The starting design is a 69-residue helical minibinder that lays its first two helices across strands and loops of the bacterial ribosome maturation factor RimM.

Target sequence: MKIADCFYLGYSSKIIGNRGELAFKLDVDSPSSYEGLDAVFIRIHKNDDTLVPFFLSQSKLQQKGILRVTVEGITSQEEAKELVGKELYLPAAALPKLKGDQFYYHEVKGWEVHDERFGKVGTIETVLDYPSQDIFQITVGDKEVLIPILEDTILKVDRENKAIHVQTTEGLIELYLEG

Starting design: SEEQANRYRELFGAAFWRRMQRGEINPAMEPFFRQALRDHLRRPGGPELRDYLARNHPGMTPLLDELEQ

Co-folded model of the target and the binder:
Amino acid sequence: MKIADCFYLGYSSKIIGNRGELAFKLDVDSPSSYEGLDAVFIRIHKNDDTLVPFFLSQSKLQQKGILRVTVEGITSQEEAKELVGKELYLPAAALPKLKGDQFYYHEVKGWEVHDERFGKVGTIETVLDYPSQDIFQITVGDKEVLIPILEDTILKVDRENKAIHVQTTEGLIELYLEG
Amino acid sequence: SEEQANRYRELFGAAFWRRMQRGEINPAMEPFFRQALRDHLRRPGGPELRDYLARNHPGMTPLLDELEQ
């Protein structure tokens, strides 16, 4: 497996306990989706794009963004030490196929947004992740459009063309662009 | 490097080779693990990995032959 065929999951941050368990610090939008992870690809050397596969015999979400894992074949702190500080990857094709309008927030960075009424809006800079509401932050030249992600906002996730089709409150997009 | 190849052999361990040999792998992940092994066999150090497996995990030989095709 090459890094080019994978997405960055996070890194192995430290040893937990005395039996060689590790803390994986995840750098993804939905860390809880990775509880029970049974395999991972690790970059052993920073100048090497060829990843080494590992089986995980236990993988539990310990706190926000931290998985506590047991790597098969590693049973001591000395053995686990070799994996501390290493980058973690998963195959991009092994991401759960999201149905309909579901997507990963990092996946859509740089995608186009098309509004049903307005047409082409702009390019996603990021998804602002707030407890009560997520927001598409869209760049249009030097301007910015903020589209709240509500239950009925997303009409289609077009992965083939890297585009999100939305419906928004009439006048919302114009408000940001006509300032 | 020969040092990197030795490290990979140590990190994989017997449990990894047993799972690969027996097909005890999540089916969604199996193609990716097979590709990873294929990539390592084709690197510098690949012949040493094959020799290690032939001596220590001879049940892997049918899988290794399949991956080399």

Binder Phe12, Phe16 and Phe33 gather around target Pro53 and Phe55, while binder Met29 and Phe32 lie against target Phe41 and Pro91. At the edges, binder Arg19 and Arg43 form salt bridges with target Glu72 and Asp48. Every structure and binding effect described here is predicted by computer, not measured at the bench. Each trial mutates the binder and is compared with the reference, the best design up to that point.

Trial 1 makes M29E and F32E in helix 2. Both original residues touch target Phe41 and Pro91, with Met29 also reaching Ala39, and Phe32 reaching Met1, Ala93 and Ala94. Predicted affinity falls sharply. No reliable binding arrangement emerges, probably because this nonpolar patch cannot compensate for burying carboxylates.

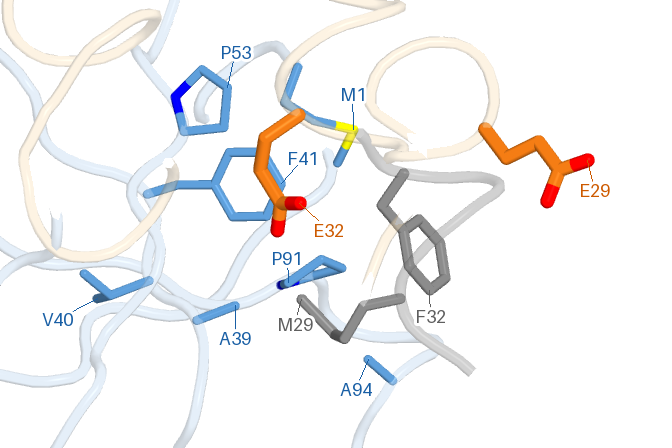
M29E and F32E near target Phe41 and Pro91, with old side chains gray, new ones orange and target residues blue. Only one of the repeated predictions is pictured each time, with dashes for its possible hydrogen bonds; a bond that most other predictions lack is treated as absent in the text.

Trial 2 combines L11I and M29K. Leu11, in helix 1, rests on target Ile44 and Phe54, and Met29 on Ala39, Phe41 and Pro91. The variant comes out far behind in the prediction. Its placement is uncertain; a charge on the nonpolar patch or the branching of isoleucine could be responsible.

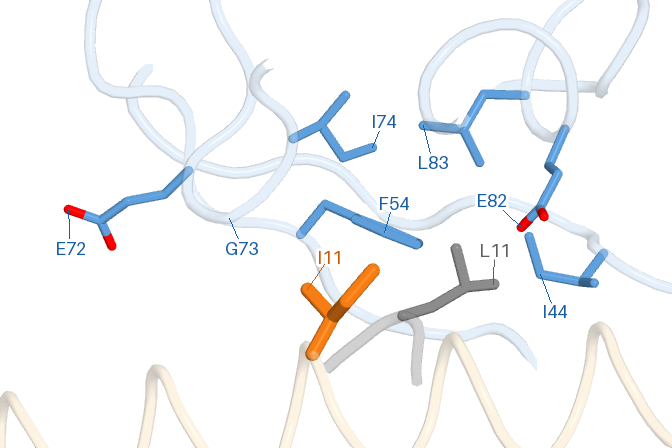
L11I beside target Ile44 and Phe54.

Trial 3 is F33W, in helix 2, where the phenylalanine sits among target Ala39, Phe41, Pro53 and Phe55. This is predicted to strengthen binding greatly, and the variant becomes the reference. Tryptophan keeps the same neighbors, but the binder shifts: its Tyr8 gains target Phe54 and a hydrogen bond to the Glu79 backbone, while its Phe16 leaves Pro53. The benefit may owe more to this reseating than to the larger ring's own contacts.

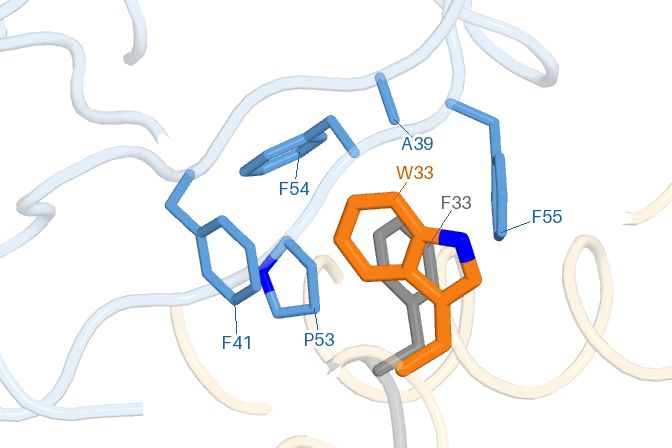
F33W among target Ala39, Phe41, Pro53 and Phe55.

Trial 4 pairs Y8D with F16Y in helix 1. Besides its hydrogen bond, Tyr8 contacts target Ile44, Phe54, Glu82 and Leu83; Phe16 touches Phe55. The pair underperforms in silico. Tyr16 retains Phe55, but Asp8 keeps only Phe54 and puts a negative charge near target Glu82. Lost packing and repulsion are plausible causes.

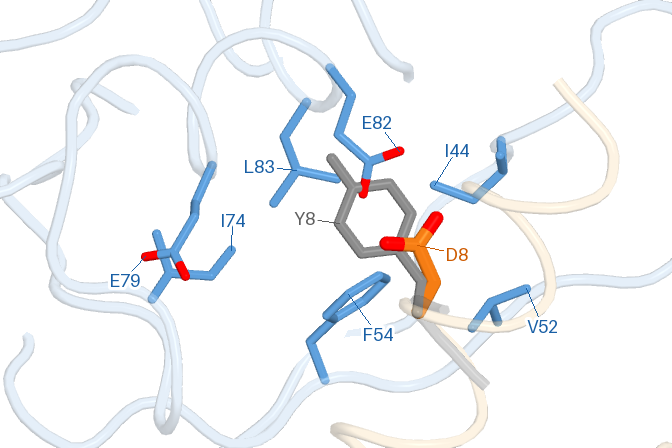
Y8D near target Phe54, Glu82 and Leu83.

Trial 5 introduces L63F in helix 4, where the leucine has no lasting contact with the target. The mutation is expected to hurt. Phe63 also stays clear of RimM, and although contacts shift around binder Tyr8, they offer no clear explanation.

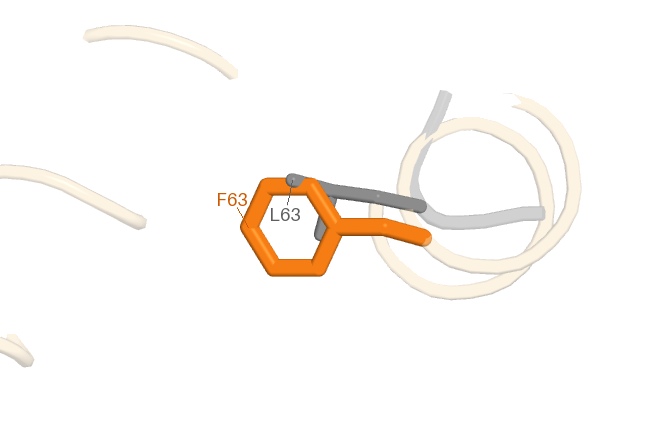
L63F, with no target residue close enough to draw.

Trial 6 tests Q35E in helix 2, at a glutamine that does not consistently touch the target in the reference. Predicted affinity falls. The glutamate finds no steady partner either, and the scattered changes elsewhere leave the cause open.

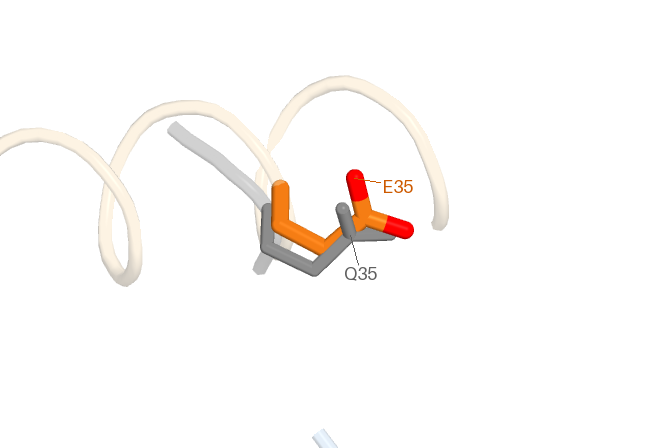
Q35E, with no target residue within drawing range.

Trial 7 makes F12L, replacing a helix 1 ring that lies against target Pro53 and Phe55. This is predicted to weaken binding substantially. Leu12 holds Pro53 but loses Phe55, suggesting that hydrophobicity alone is insufficient and that the ring's reach and flat face matter.

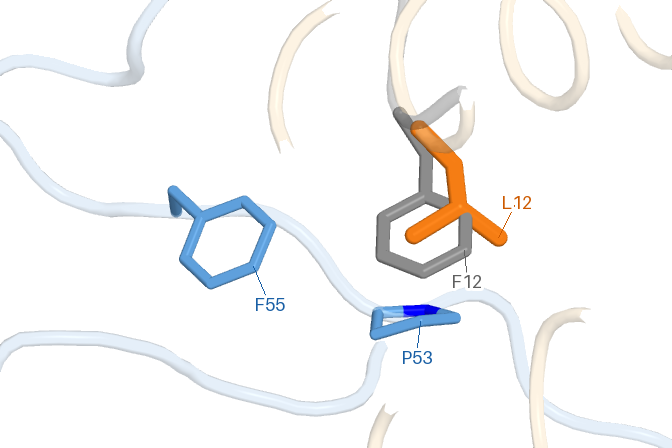
F12L beside target Pro53 and Phe55.

Trial 8 brings together R18E and H40L. Arg18, in helix 1, forms a salt bridge with target Glu72, and His40, in helix 2, hydrogen-bonds to the backbone of target Leu51. The variant comes out ahead in the prediction and is the new reference. Glu18 has no steady partner, while Leu40 leans on target Thr50. Binder Glu2 gains a hydrogen bond to target His45, and binder Arg9 a salt bridge to Asp48. These gains may outweigh the lost polar bonds, though neither mutation can be credited alone.

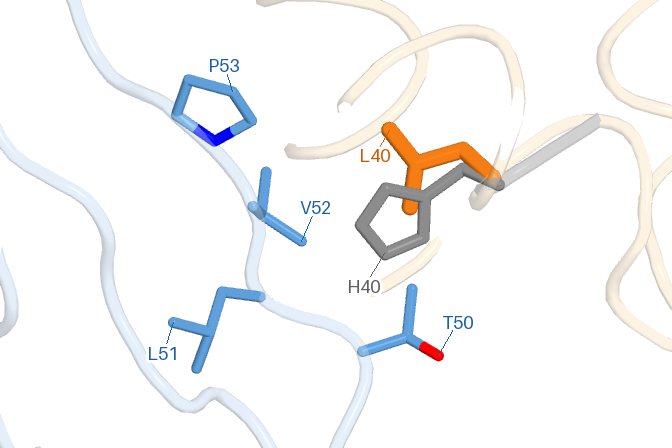
H40L near target Thr50 and Leu51.

Trial 9 applies R9Q and D39E. Arg9, in helix 1, pairs with target Asp48 and touches Val52; Asp39, in helix 2, hydrogen-bonds to the target Met1 backbone. Together they are expected to hurt. The binder shifts, with Glu39 preserving its bond and Gln9 losing both partners, so the missing salt bridge is a reasonable suspect.

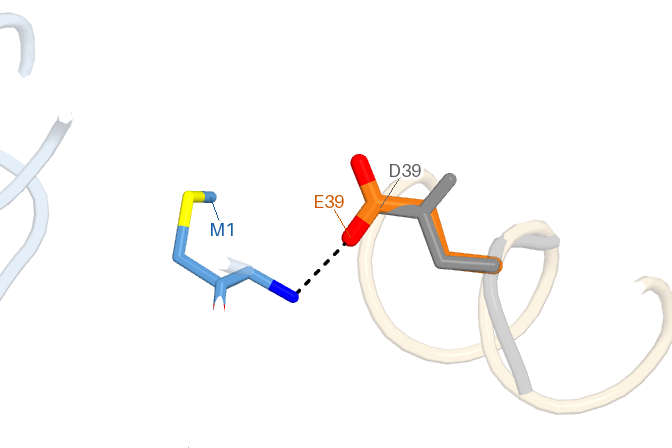
D39E next to target Met1.

Trial 10 combines L11A and A36L. Leu11 now covers target Phe54, Gly73 and Ile74, and Ala36, in helix 2, meets Pro53. Predicted affinity falls steeply. Ala11 no longer engages the target, while Leu36 adds Phe41. Stripped packing at position 11, crowding at 36, or both could account for it.

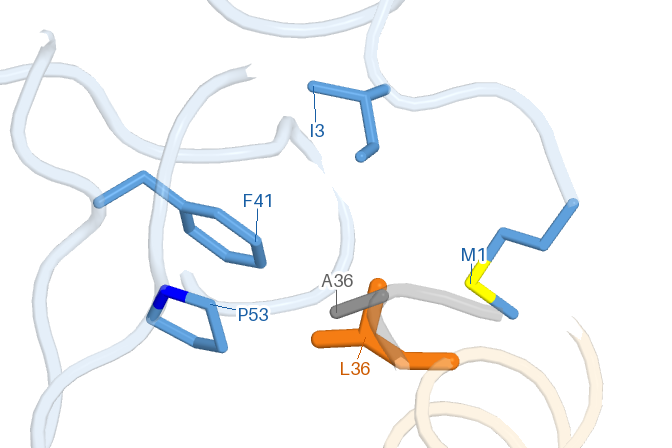
A36L near target Phe41 and Pro53.

Trial 11 makes Y8F and P27H. Tyr8 contacts target Phe54, Ile74, Glu82 and Leu83 and bonds to the Glu79 backbone; Pro27, in the loop before helix 2, has no steady partner. The variant underperforms badly in silico. Phe8 keeps much of the packing but lacks the hydrogen bond, and His27 touches target Tyr105. The missing hydroxyl may matter, as may removing a proline that stiffens the loop.

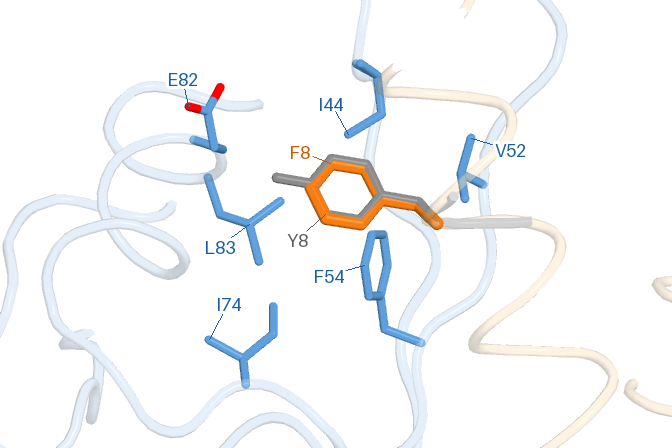
Y8F among target Ile44, Phe54, Glu82 and Leu83.

Trial 12 introduces M29D and F32D. In the reference, Met29 touches target Ala94, and Phe32 touches Met1, Pro91, Ala93 and Ala94. The pair is predicted to weaken binding severely. The model cannot place the binder with confidence, again suggesting that acids are unsuited to this nonpolar surface.

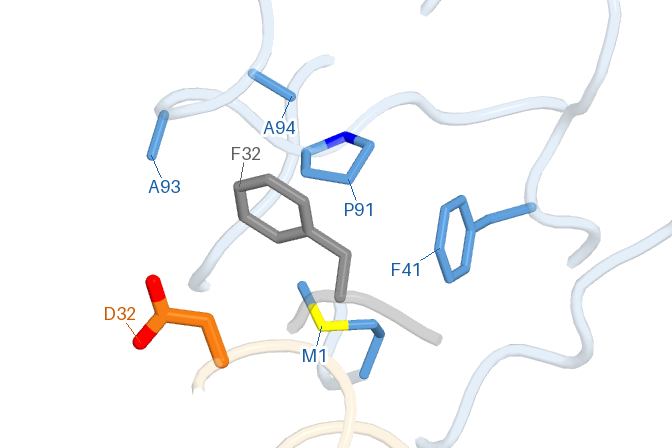
F32D near target Met1, Pro91, Ala93 and Ala94.

Trial 13 joins F12M to M29L, altering the residue against target Pro53 and Phe55 and the one against Ala94. This design comes out well behind in the prediction. Leu29 touches target Ala93 and Ala94, while Met12 trades Phe55 for Val52, and binder Arg9 loses its salt bridge. The loss of Phe55 echoes F12L and may be the main cost.

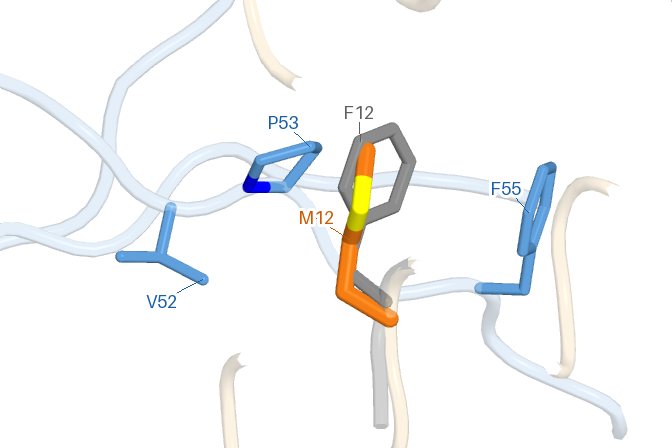
F12M near target Val52, Pro53 and Phe55.

Trial 14 tests S1N and M29I. The N-terminal Ser1 hydrogen-bonds to target Glu82, and Met29 contacts Ala94. Predicted affinity falls. Asn1 only grazes target His45 and Glu82, and Ile29 meets Lys97 instead of Ala94. Either the lost hydrogen bonding or the stiffer, branched side chain could be the cause.

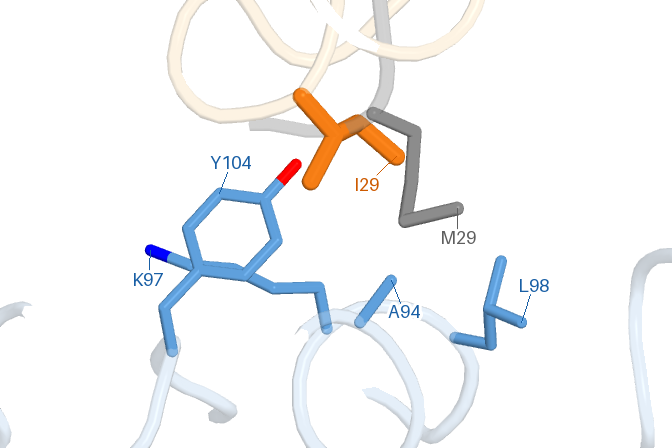
M29I near target Ala94 and Lys97.

Trial 15 makes M20R and W33F. Met20, in helix 1, has no regular target contact, while Trp33 sits among target Ala39, Phe41, Pro53 and Phe55. The variant outperforms the reference in silico and replaces it. Arg20 stays off the target, Phe33 keeps the same neighbors, and binder Met29 regains target Pro91. These contacts do little to explain the gain, and the mutations cannot be separated. Which ring suits position 33 apparently depends on the rest of the binder.

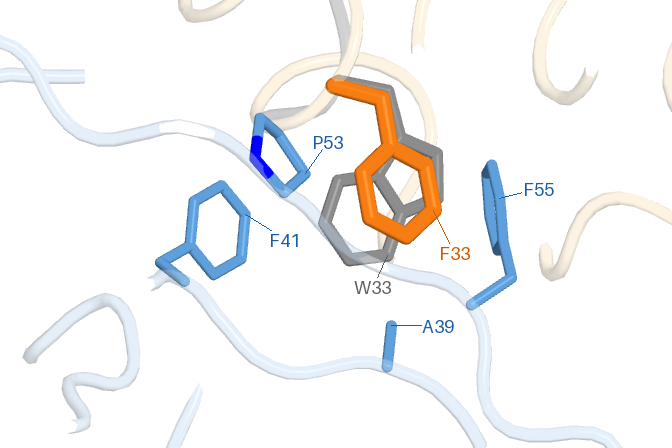
W33F among target Ala39, Phe41, Pro53 and Phe55.

Trial 16 pairs F12I with P31L. Phe12 lies against target Pro53 and Phe55, while Pro31, in helix 2, makes no sustained contact. The combination is expected to hurt considerably. No dependable bound structure results, consistent with the other replacements of Phe12, although losing the proline may contribute.

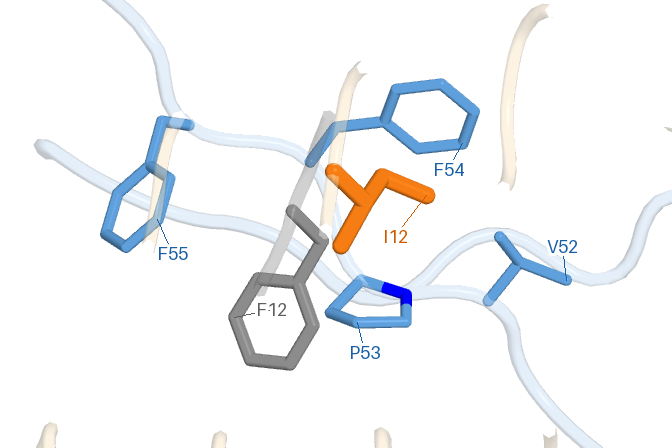
F12I near target Pro53 and Phe55.

The best design overall comes from trial 15 and carries R18E, M20R and H40L, with position 33 back to phenylalanine. It comes out far ahead of the start in the prediction, with a confidently modelled interface.

Final design: SEEQANRYRELFGAAFWERRQRGEINPAMEPFFRQALRDLLRRPGGPELRDYLARNHPGMTPLLDELEQ

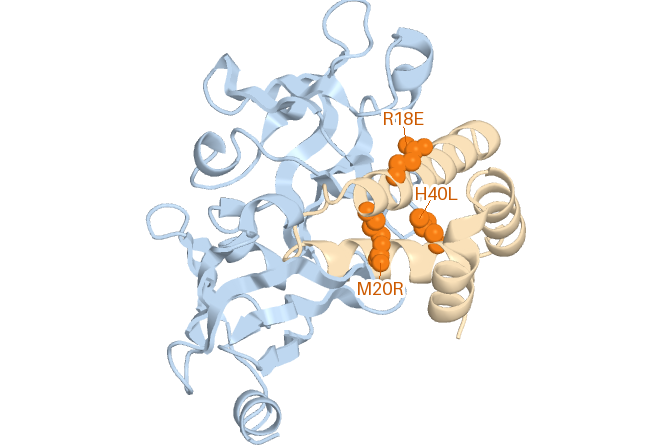
The final complex, with the target pale blue, the binder pale orange and side chains that differ from the start as orange spheres.

Against RimM, the predictions favor an aromatic center with polar edges. Binder Phe12 spans target Pro53 and Phe55, supported by Phe16 and by phenylalanine or tryptophan at 33. Binder Tyr8 supplies both a ring against target Phe54 and a hydrogen bond to the Glu79 backbone, with Leu11 nearby on Gly73 and Ile74. Binder Met29 and Phe32 cover the nonpolar surface around target Pro91. At the rim, the favored design has Arg19 and Arg43 paired with target Glu72 and Asp48, Ser1 bonded to Glu82, and Leu40 against Thr50.

The predictions most directly disfavor a nonaromatic residue at binder position 12. Evidence from paired mutations also argues against charges at 29 and 32, an acid at 8 near target Glu82, and trimming Leu11. Positions without steady target contact still need care, since L63F and Q35E are each expected to hurt.